Side-chain preferences of a nanobody designed against a clostridial ribosomal protein

The target was the ribosomal protein L7Ae/L30e/S12e/Gadd45 from Clostridia, with the sequence: MNDRALGLLGIARRASALSLGHDAALSSVKEGRASVCILASDSSERLKDEFISLCEKTGGKTPAITLGCTMNDLGRCLGAKMTAVLTVNDGGFARKITELIREESNI

The starting binder was a 125-residue nanobody (VHH), with the sequence: EVQLVESGGGVVQPGGSLRLSCAASGFTISDANMYWYRQAAGIERELIASIFNDGGTGYVDSVKGRFTISRDNSENTMYLQMNSLRAEDTGLYYCAKARGNYILLSSKDEKYAYWGQGTLVTVSS

In silico complex, binder last:
């Protein structure tokens, strides 16, 4: 489970460091504000393809990662609607969240 | 063009060691997230080890403590040192490079990576 990563995502939301949903996340990546792009496990393949390609075009500045939780779980944890994609717009939060996701995925 | 070429596979006895290599071309290995997967007969390919562009590494429980992933940036080559090999480690071993800096977490993410051809490891008496 990604419990620690989800907890830190909640803190990042309260710090106004997230962009939630397709249009906000797309804008954040295109404008260079996103430090990491996070996709829910059950996001559509079309959405994953879109954001993985977008993030690849940044030359590695905005990596993409899939969480081990669903859109419903992600939205519930953040106190938001079902959320298929979000960005973390602060480098410190992004590094820690990515580290936690890697640790909780046992890789 | 991204190319990955694995080598170093072979036949070893239980308890033995092997070192696999993944020679990369078309990109700088230190800029990429790189992975080792393995596939036993009749089973889906499984992620076993990762090395990220920041140098961090990860392992699944079944290989932790026995396998070490590493890279040599001057040779643009990734390695997998496999010690204390067991019969269940037999399989085809693949290196993979994530598209961009996408972080691979499972076999279901394989479309988001470039793959080598694989190198066969057989652990048997």
């Amino acid at each position: 489970m990604n419990d620690r990563a989800l907890g830190l995502l909640g803190i990042a939301r309260r710090a106004s460091a997230l962009s939630l949903g397709h249009d906000a996340a797309l804008s954040s990546v295109k404008e260079g504000r996103a430090s990491v792009c996070i996709l829910a496990s059950d996001s559509s393949e079309r959405l994953k393809d879109e954001f993985i390609s977008l993030c690849e075009k940044t030359g590695g500045k905005t990596p993409a990662i899939t969480l081990g939780c669903t859109m419903n779980d992600l939205g519930r944890c953040l106190g938001a609607k079902m959320t298929a994609v979000l960005t973390v717009n602060d480098g410190g939060f992004a590094r820690k969240i990515t580290e936690l996701i890697r640790e909780e995925s046992n890789i | 063009e991204v190319q990955l070429v694995e080598s170093g596979g072979g036949v070893v006895q239980p308890g033995g060691s092997l070192r696999l290599s993944c020679a990369a071309s078309g990109f700088t290995i230190s800029d990429a997230n790189m992975y080792w997967y393995r596939q036993a007969a009749g089973i889906e390919r499984e992620l076993i080890a990762s090395i990220f562009n920041d140098g961090g590494t990860g392992y699944v429980d079944s290989v932790k403590g026995r396998f070490t992933i590493s890279r040599d940036n001057s040779e643009n080559t990734m390695y997998l040192q496999m010690n204390s090999l067991r019969a269940e480690d037999t399989g085809l071993y693949y290196c993979a490079k994530a598209r961009g800096n996408y972080i691979l977490l499972s076999s279901k993410d394989e479309k988001y990576a470039y793959w080598g051809q694989g190198t066969l490891v057989t652990v048997s008496s």

Numbering ran sequentially along each chain, without an antibody scheme. The site on the target comprised a helix bearing Asp49, Ile52 and Glu56, a loop leading into the strand Ala64 to Thr66, and the C-terminal helix and tail, from around Arg102 to Ile107. The binder's CDR3 lay across the acidic helix and the strand, while CDR2 and the neighbouring framework faced the C-terminal region.

All structures and outcomes were computed, not measured. Each trial was made from, and compared with, the best design so far, termed the reference, and only variants predicted to improve on it were carried forward.

The first trial, Gly58 to Asp in CDR2, had an unfavorable predicted effect on binding. The glycine had only grazed target Ile107, and with aspartate the complex could not be modelled reliably. A carboxylate may have been ill suited to this hydrophobic neighbour.

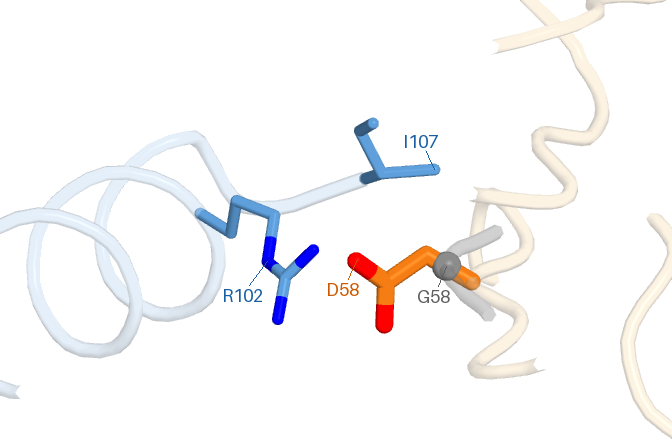
Gly58 to Asp, with the old side chain in gray, the new one in orange, and target Arg102 and Ile107 in blue. These views use one predicted model apiece and draw its polar contacts as dashes; the text follows the consensus of the predictions, so the two can differ.

Following Tyr112 to Leu in CDR3, the target was predicted to be bound about as well as by the reference. Leucine still packed against target Ile52 but gave up the tyrosine's hydrogen bond and packing with target Asp49. The salt bridge to that aspartate passed from binder Lys111 to binder Arg99, which may have helped to compensate.

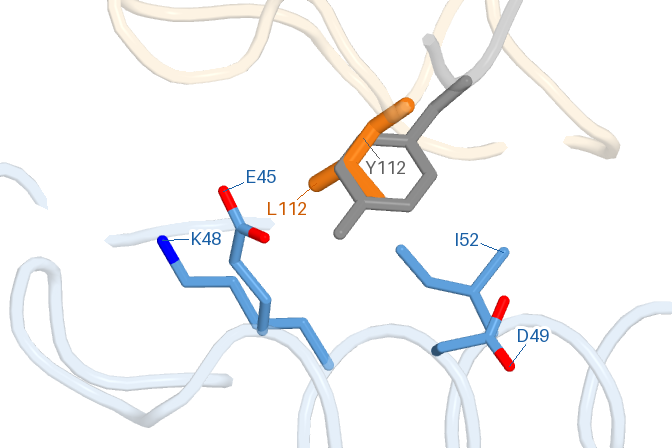
Tyr112 to Leu, with target Glu45, Lys48, Asp49 and Ile52.

Versus the reference, Ser50 to Ile in CDR2 was predicted to bind far worse. The serine had been in marginal contact with target Ile107. The variant gave no dependable structure, so crowding by the branched side chain remained a conjecture.

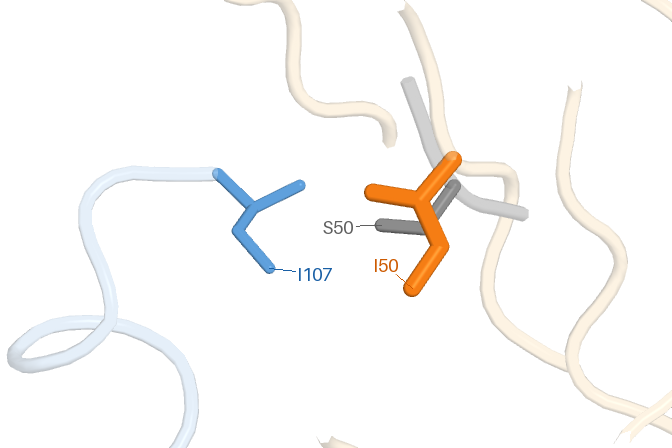
Ser50 to Ile, with target Ile107.

When Gly100 to Asn in CDR3 was examined, the result was a loss of predicted binding. The glycine had scarcely reached target Glu56, whereas asparagine packed against target Cys55 and Glu56 and hydrogen-bonded to the backbone of Ile52 and Cys55. These added contacts did not explain the loss; the loop may have needed glycine's small size or backbone freedom.

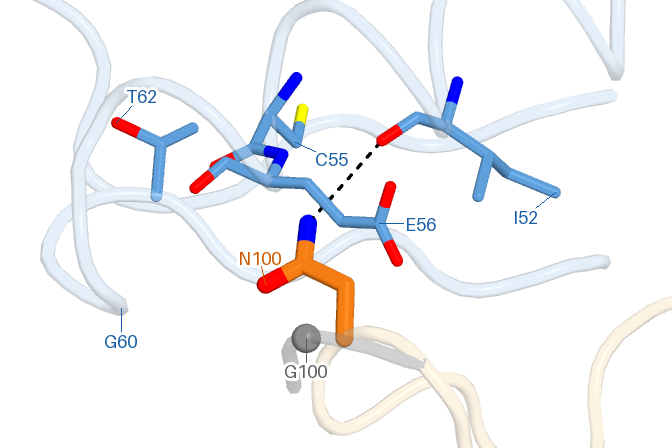
Gly100 to Asn, with target Ile52, Cys55 and Glu56.

The Ser50 to Phe variant lost predicted affinity. As with isoleucine, replacing the serine at the edge of target Ile107 left no trustworthy binding arrangement, suggesting that bulky hydrophobic groups fitted poorly here.

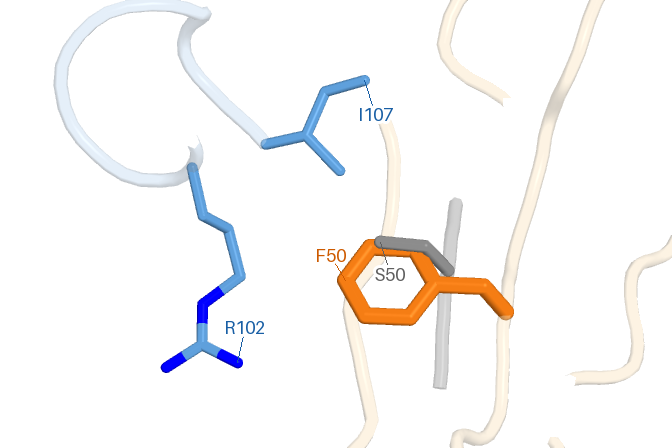
Ser50 to Phe, with target Arg102 and Ile107.

The computed effect of Ser50 to Asn on binding was roughly neutral. Asparagine brushed target Ile107 much as serine had, although binder Leu47 lost its packing against that residue. The position thus appeared to tolerate a compact polar side chain.

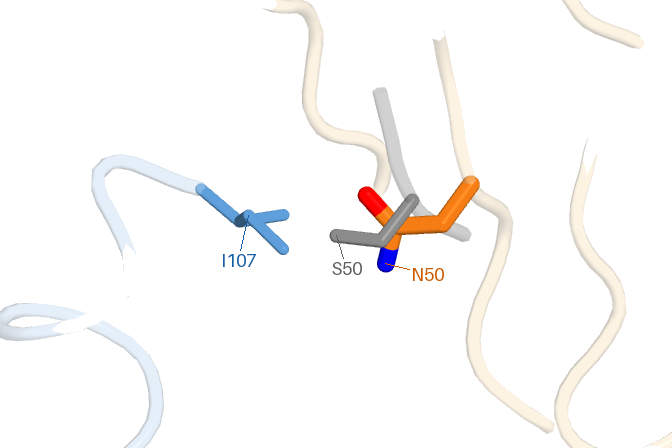
Ser50 to Asn, with target Ile107.

After Gly58 to Trp, the target was expected to be bound less well than by the reference. In place of the glycine's faint contact with target Ile107, the indole rested against target Asn106, and binder Tyr112 gained packing with target Lys48. The contacts did not account for the decline.

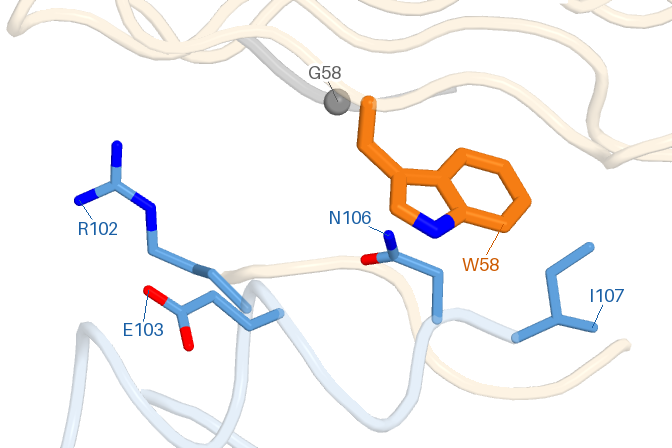
Gly58 to Trp, with target Arg102, Glu103, Asn106 and Ile107.

Compared with the reference, Phe52 to Glu in CDR2 was predicted to bind about equally well. Aromatic packing against target Arg102 gave way to a salt bridge, but binder Asp54 lost its own bridge to that arginine. Similarly, binder Arg99 paired with target Asp49 while binder Lys111 and Tyr112 lost their polar links to it. These exchanges seemed to cancel.

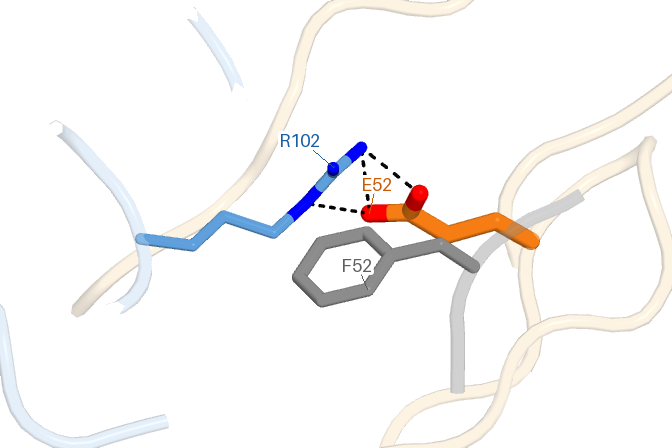
Phe52 to Glu, with target Arg102.

For Phe52 to Tyr, the calculation showed a gain in binding, and this variant became the reference. The ring stayed against target Arg102, and the residue now also packed against target Ile107 and hydrogen-bonded to its backbone. The added hydroxyl probably helped secure the target's tail without sacrificing the aromatic contact with arginine.

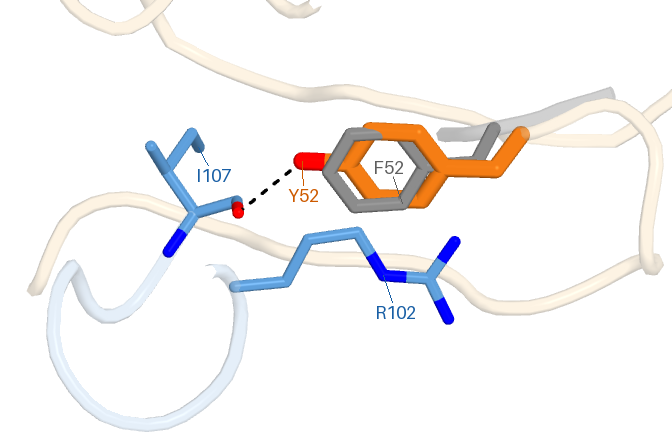
Phe52 to Tyr, with target Arg102 and Ile107.

The Gly100 to Arg variant suffered a large loss of predicted affinity. In the reference, the glycine lay lightly against target Cys55, Glu56, Gly60 and Thr62 to Ala64. The variant could not be placed with confidence, plausibly because this recess between helix and strand was too small for arginine.

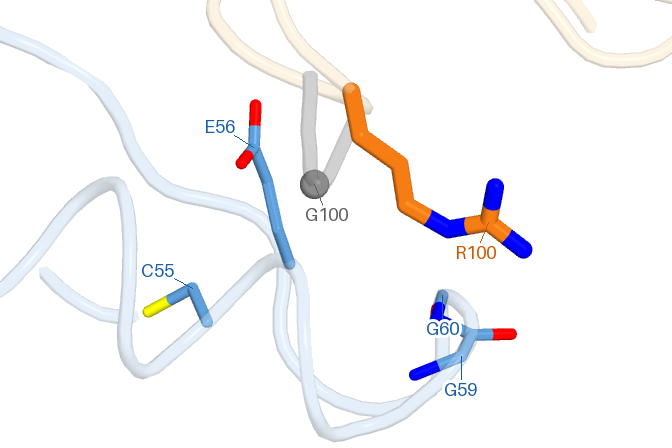
Gly100 to Arg, with target Cys55, Glu56, Gly59 and Gly60.

Together, Tyr52 to Gln and Asn101 to Ser had a strongly unfavorable predicted effect on binding. Glutamine retained packing with target Arg102 but neither interaction with target Ile107. In CDR3, serine lay against target Pro63, whereas asparagine had met target Gly60. The hydrogen bond from binder Lys64 to target Asn106 also disappeared. A looser hold on the tail was a plausible cause, but neither mutation was tested alone.

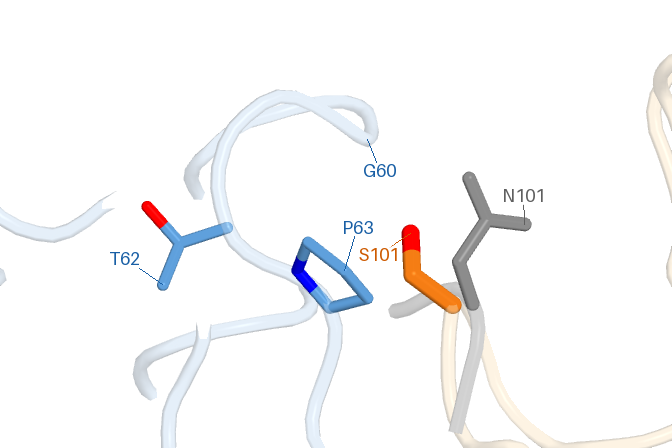
Asn101 to Ser, with target Gly60, Thr62 and Pro63.

Following Gly100 to Asn with Tyr112 to Trp, the target was predicted to be bound far worse than by the reference. Asparagine replaced the glycine's light contacts with packing and a hydrogen bond to target Glu56. Tryptophan kept the packing with target Lys48, Asp49 and Ile52 but lacked the hydrogen bond to Asp49. The binder shifted, and its Tyr102 lost contact with target Ile65. The asparagine had been unfavorable alone, so the tryptophan's share was uncertain.

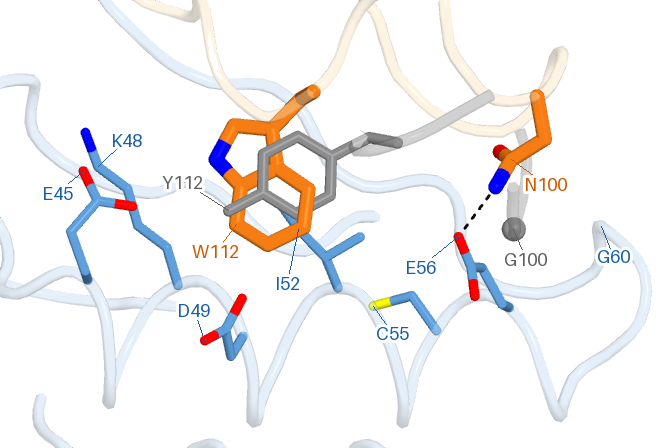
Tyr112 to Trp and Gly100 to Asn, with target Lys48, Asp49, Ile52 and Glu56.

Against the reference that now carried Tyr52, Gly58 to Asp was predicted to bind far worse. Aspartate pressed against target Ile107, which glycine had only skimmed, and binder Val60 joined it there. Binder Tyr52 lost its packing with that isoleucine, and binder Lys64 its hydrogen bond to target Asn106. The new contacts apparently displaced more useful ones.

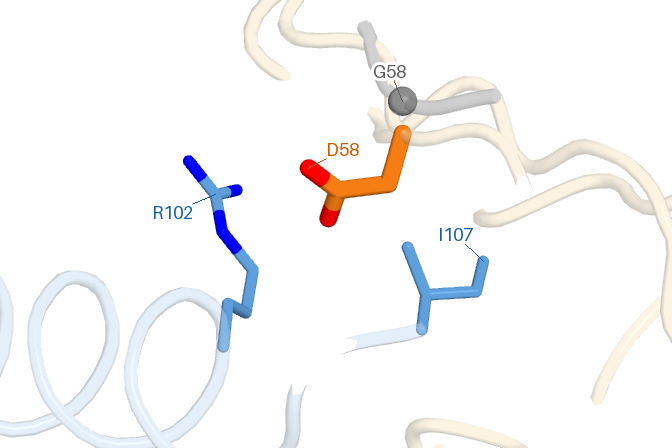
Gly58 to Asp, with target Arg102 and Ile107.

Examination of Ile103 to Tyr in CDR3 gave a gain in predicted binding, and the variant became the reference. Tyrosine preserved the isoleucine's main-chain hydrogen bond with target Ala64 and its packing with target Ile65 and Arg102, while also reaching target Pro63 and Thr98. The longer, flat side chain seemed to span the strand and C-terminal helix more fully.

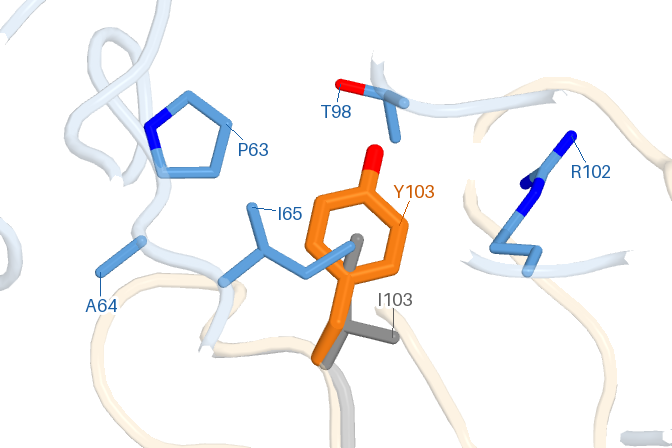
Ile103 to Tyr, with target Pro63, Ala64, Ile65, Thr98 and Arg102.

The variant combining Gly56 to Tyr and Leu104 to Ile gained predicted affinity, and both mutations entered the reference. The CDR2 glycine had made no persistent target contact, whereas tyrosine packed against target Arg102, as binder Leu105 now did too. Residue 104 in CDR3 only grazed target Ile107 in either form. Fuller enclosure of the arginine was a reasonable explanation, although the trial did not separate the two mutations.

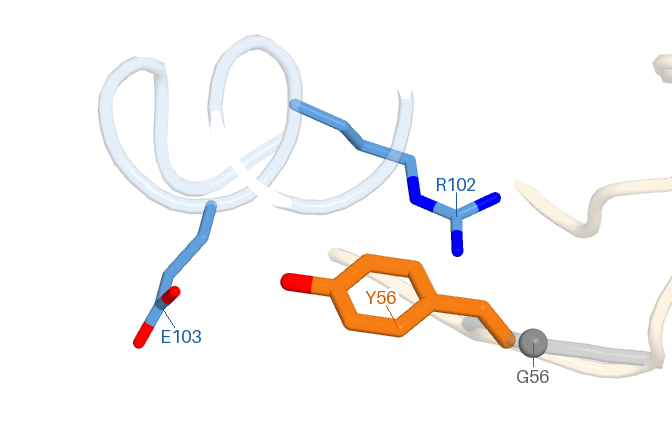
Gly56 to Tyr, with target Arg102 and Glu103.

The computed effect on binding of Gly58 to Asp with Tyr103 to Ile was strongly unfavorable. Aspartate again turned a glancing contact with target Ile107 into packing, while binder Tyr52 and Leu105 lost their hold on that residue. Isoleucine kept the main-chain bond to target Ala64 but fell short of target Pro63 and Thr98. The earlier single mutations suggested that both changes contributed.

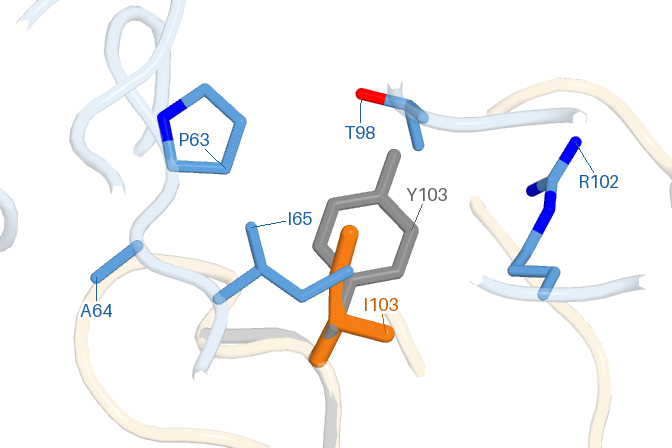
Tyr103 to Ile, with target Pro63, Ala64, Ile65, Thr98 and Arg102.

After Tyr102 to Leu with Tyr103 to Ile, the target was expected to be bound far less well than by the reference. Leucine preserved packing with target Ile52, Ala64 and Ile65 but had no hydroxyl to bond with target Thr66. Isoleucine gave up target Pro63, Thr98 and Arg102, and binder Leu105 lost target Ile65, Arg102 and Ser105. The aliphatic pair apparently covered this surface poorly, though the leucine's own cost was not isolated.

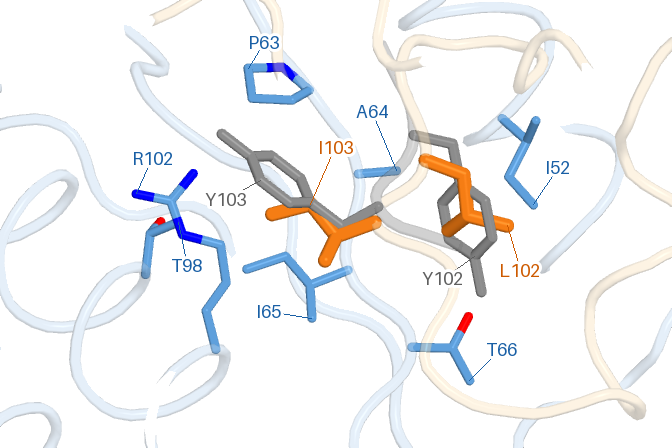
Tyr103 to Ile and Tyr102 to Leu, with target Ile52, Pro63, Ile65, Thr66, Thr98 and Arg102.

The best design overall carried Phe52 to Tyr, Gly56 to Tyr, Ile103 to Tyr and Leu104 to Ile. It was predicted to bind far better than the starting design, with a confidently modelled interface. Its sequence was: EVQLVESGGGVVQPGGSLRLSCAASGFTISDANMYWYRQAAGIERELIASIYNDGYTGYVDSVKGRFTISRDNSENTMYLQMNSLRAEDTGLYYCAKARGNYYILSSKDEKYAYWGQGTLVTVSS

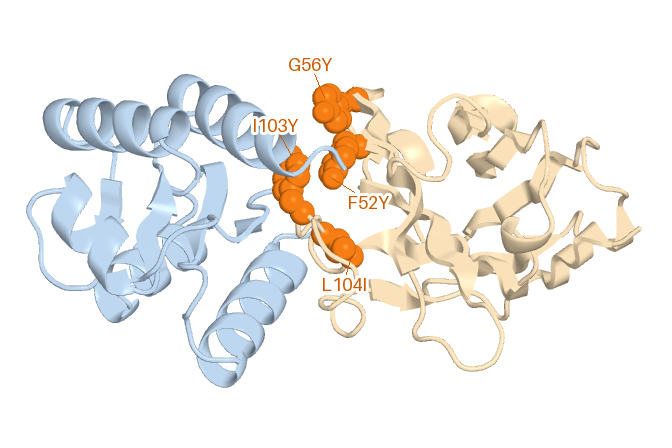
The final complex, with the target in pale blue, the binder in pale orange, and side chains that differ from the start as orange spheres.

Taken together, the predictions favored a CDR3 anchored on the target's strand by tyrosines, with binder Tyr102 bonding to target Thr66 and binder Tyr103 pairing with the backbone of target Ala64 while reaching the C-terminal helix. Along the acidic helix, the best model matched binder Arg99 and Tyr114 with target Glu56, binder Lys111 with target Glu45 and Asp49, and binder Asp109 with target Lys48. Binder position 112 accepted tyrosine or leucine against target Ile52.

At the C-terminal end, the predictions favored surrounding target Arg102 with binder Tyr52, Asp54, Tyr56 and Leu105, and holding target Ile107 with the same Tyr52 and with binder Leu47 and Leu105. They favored glycine at binder positions 58 and 100 over every replacement tried, and a small polar residue at 50. They disfavored bulky hydrophobic groups at 50, and added side chains at 58 or 100 even when these made new contacts with the target.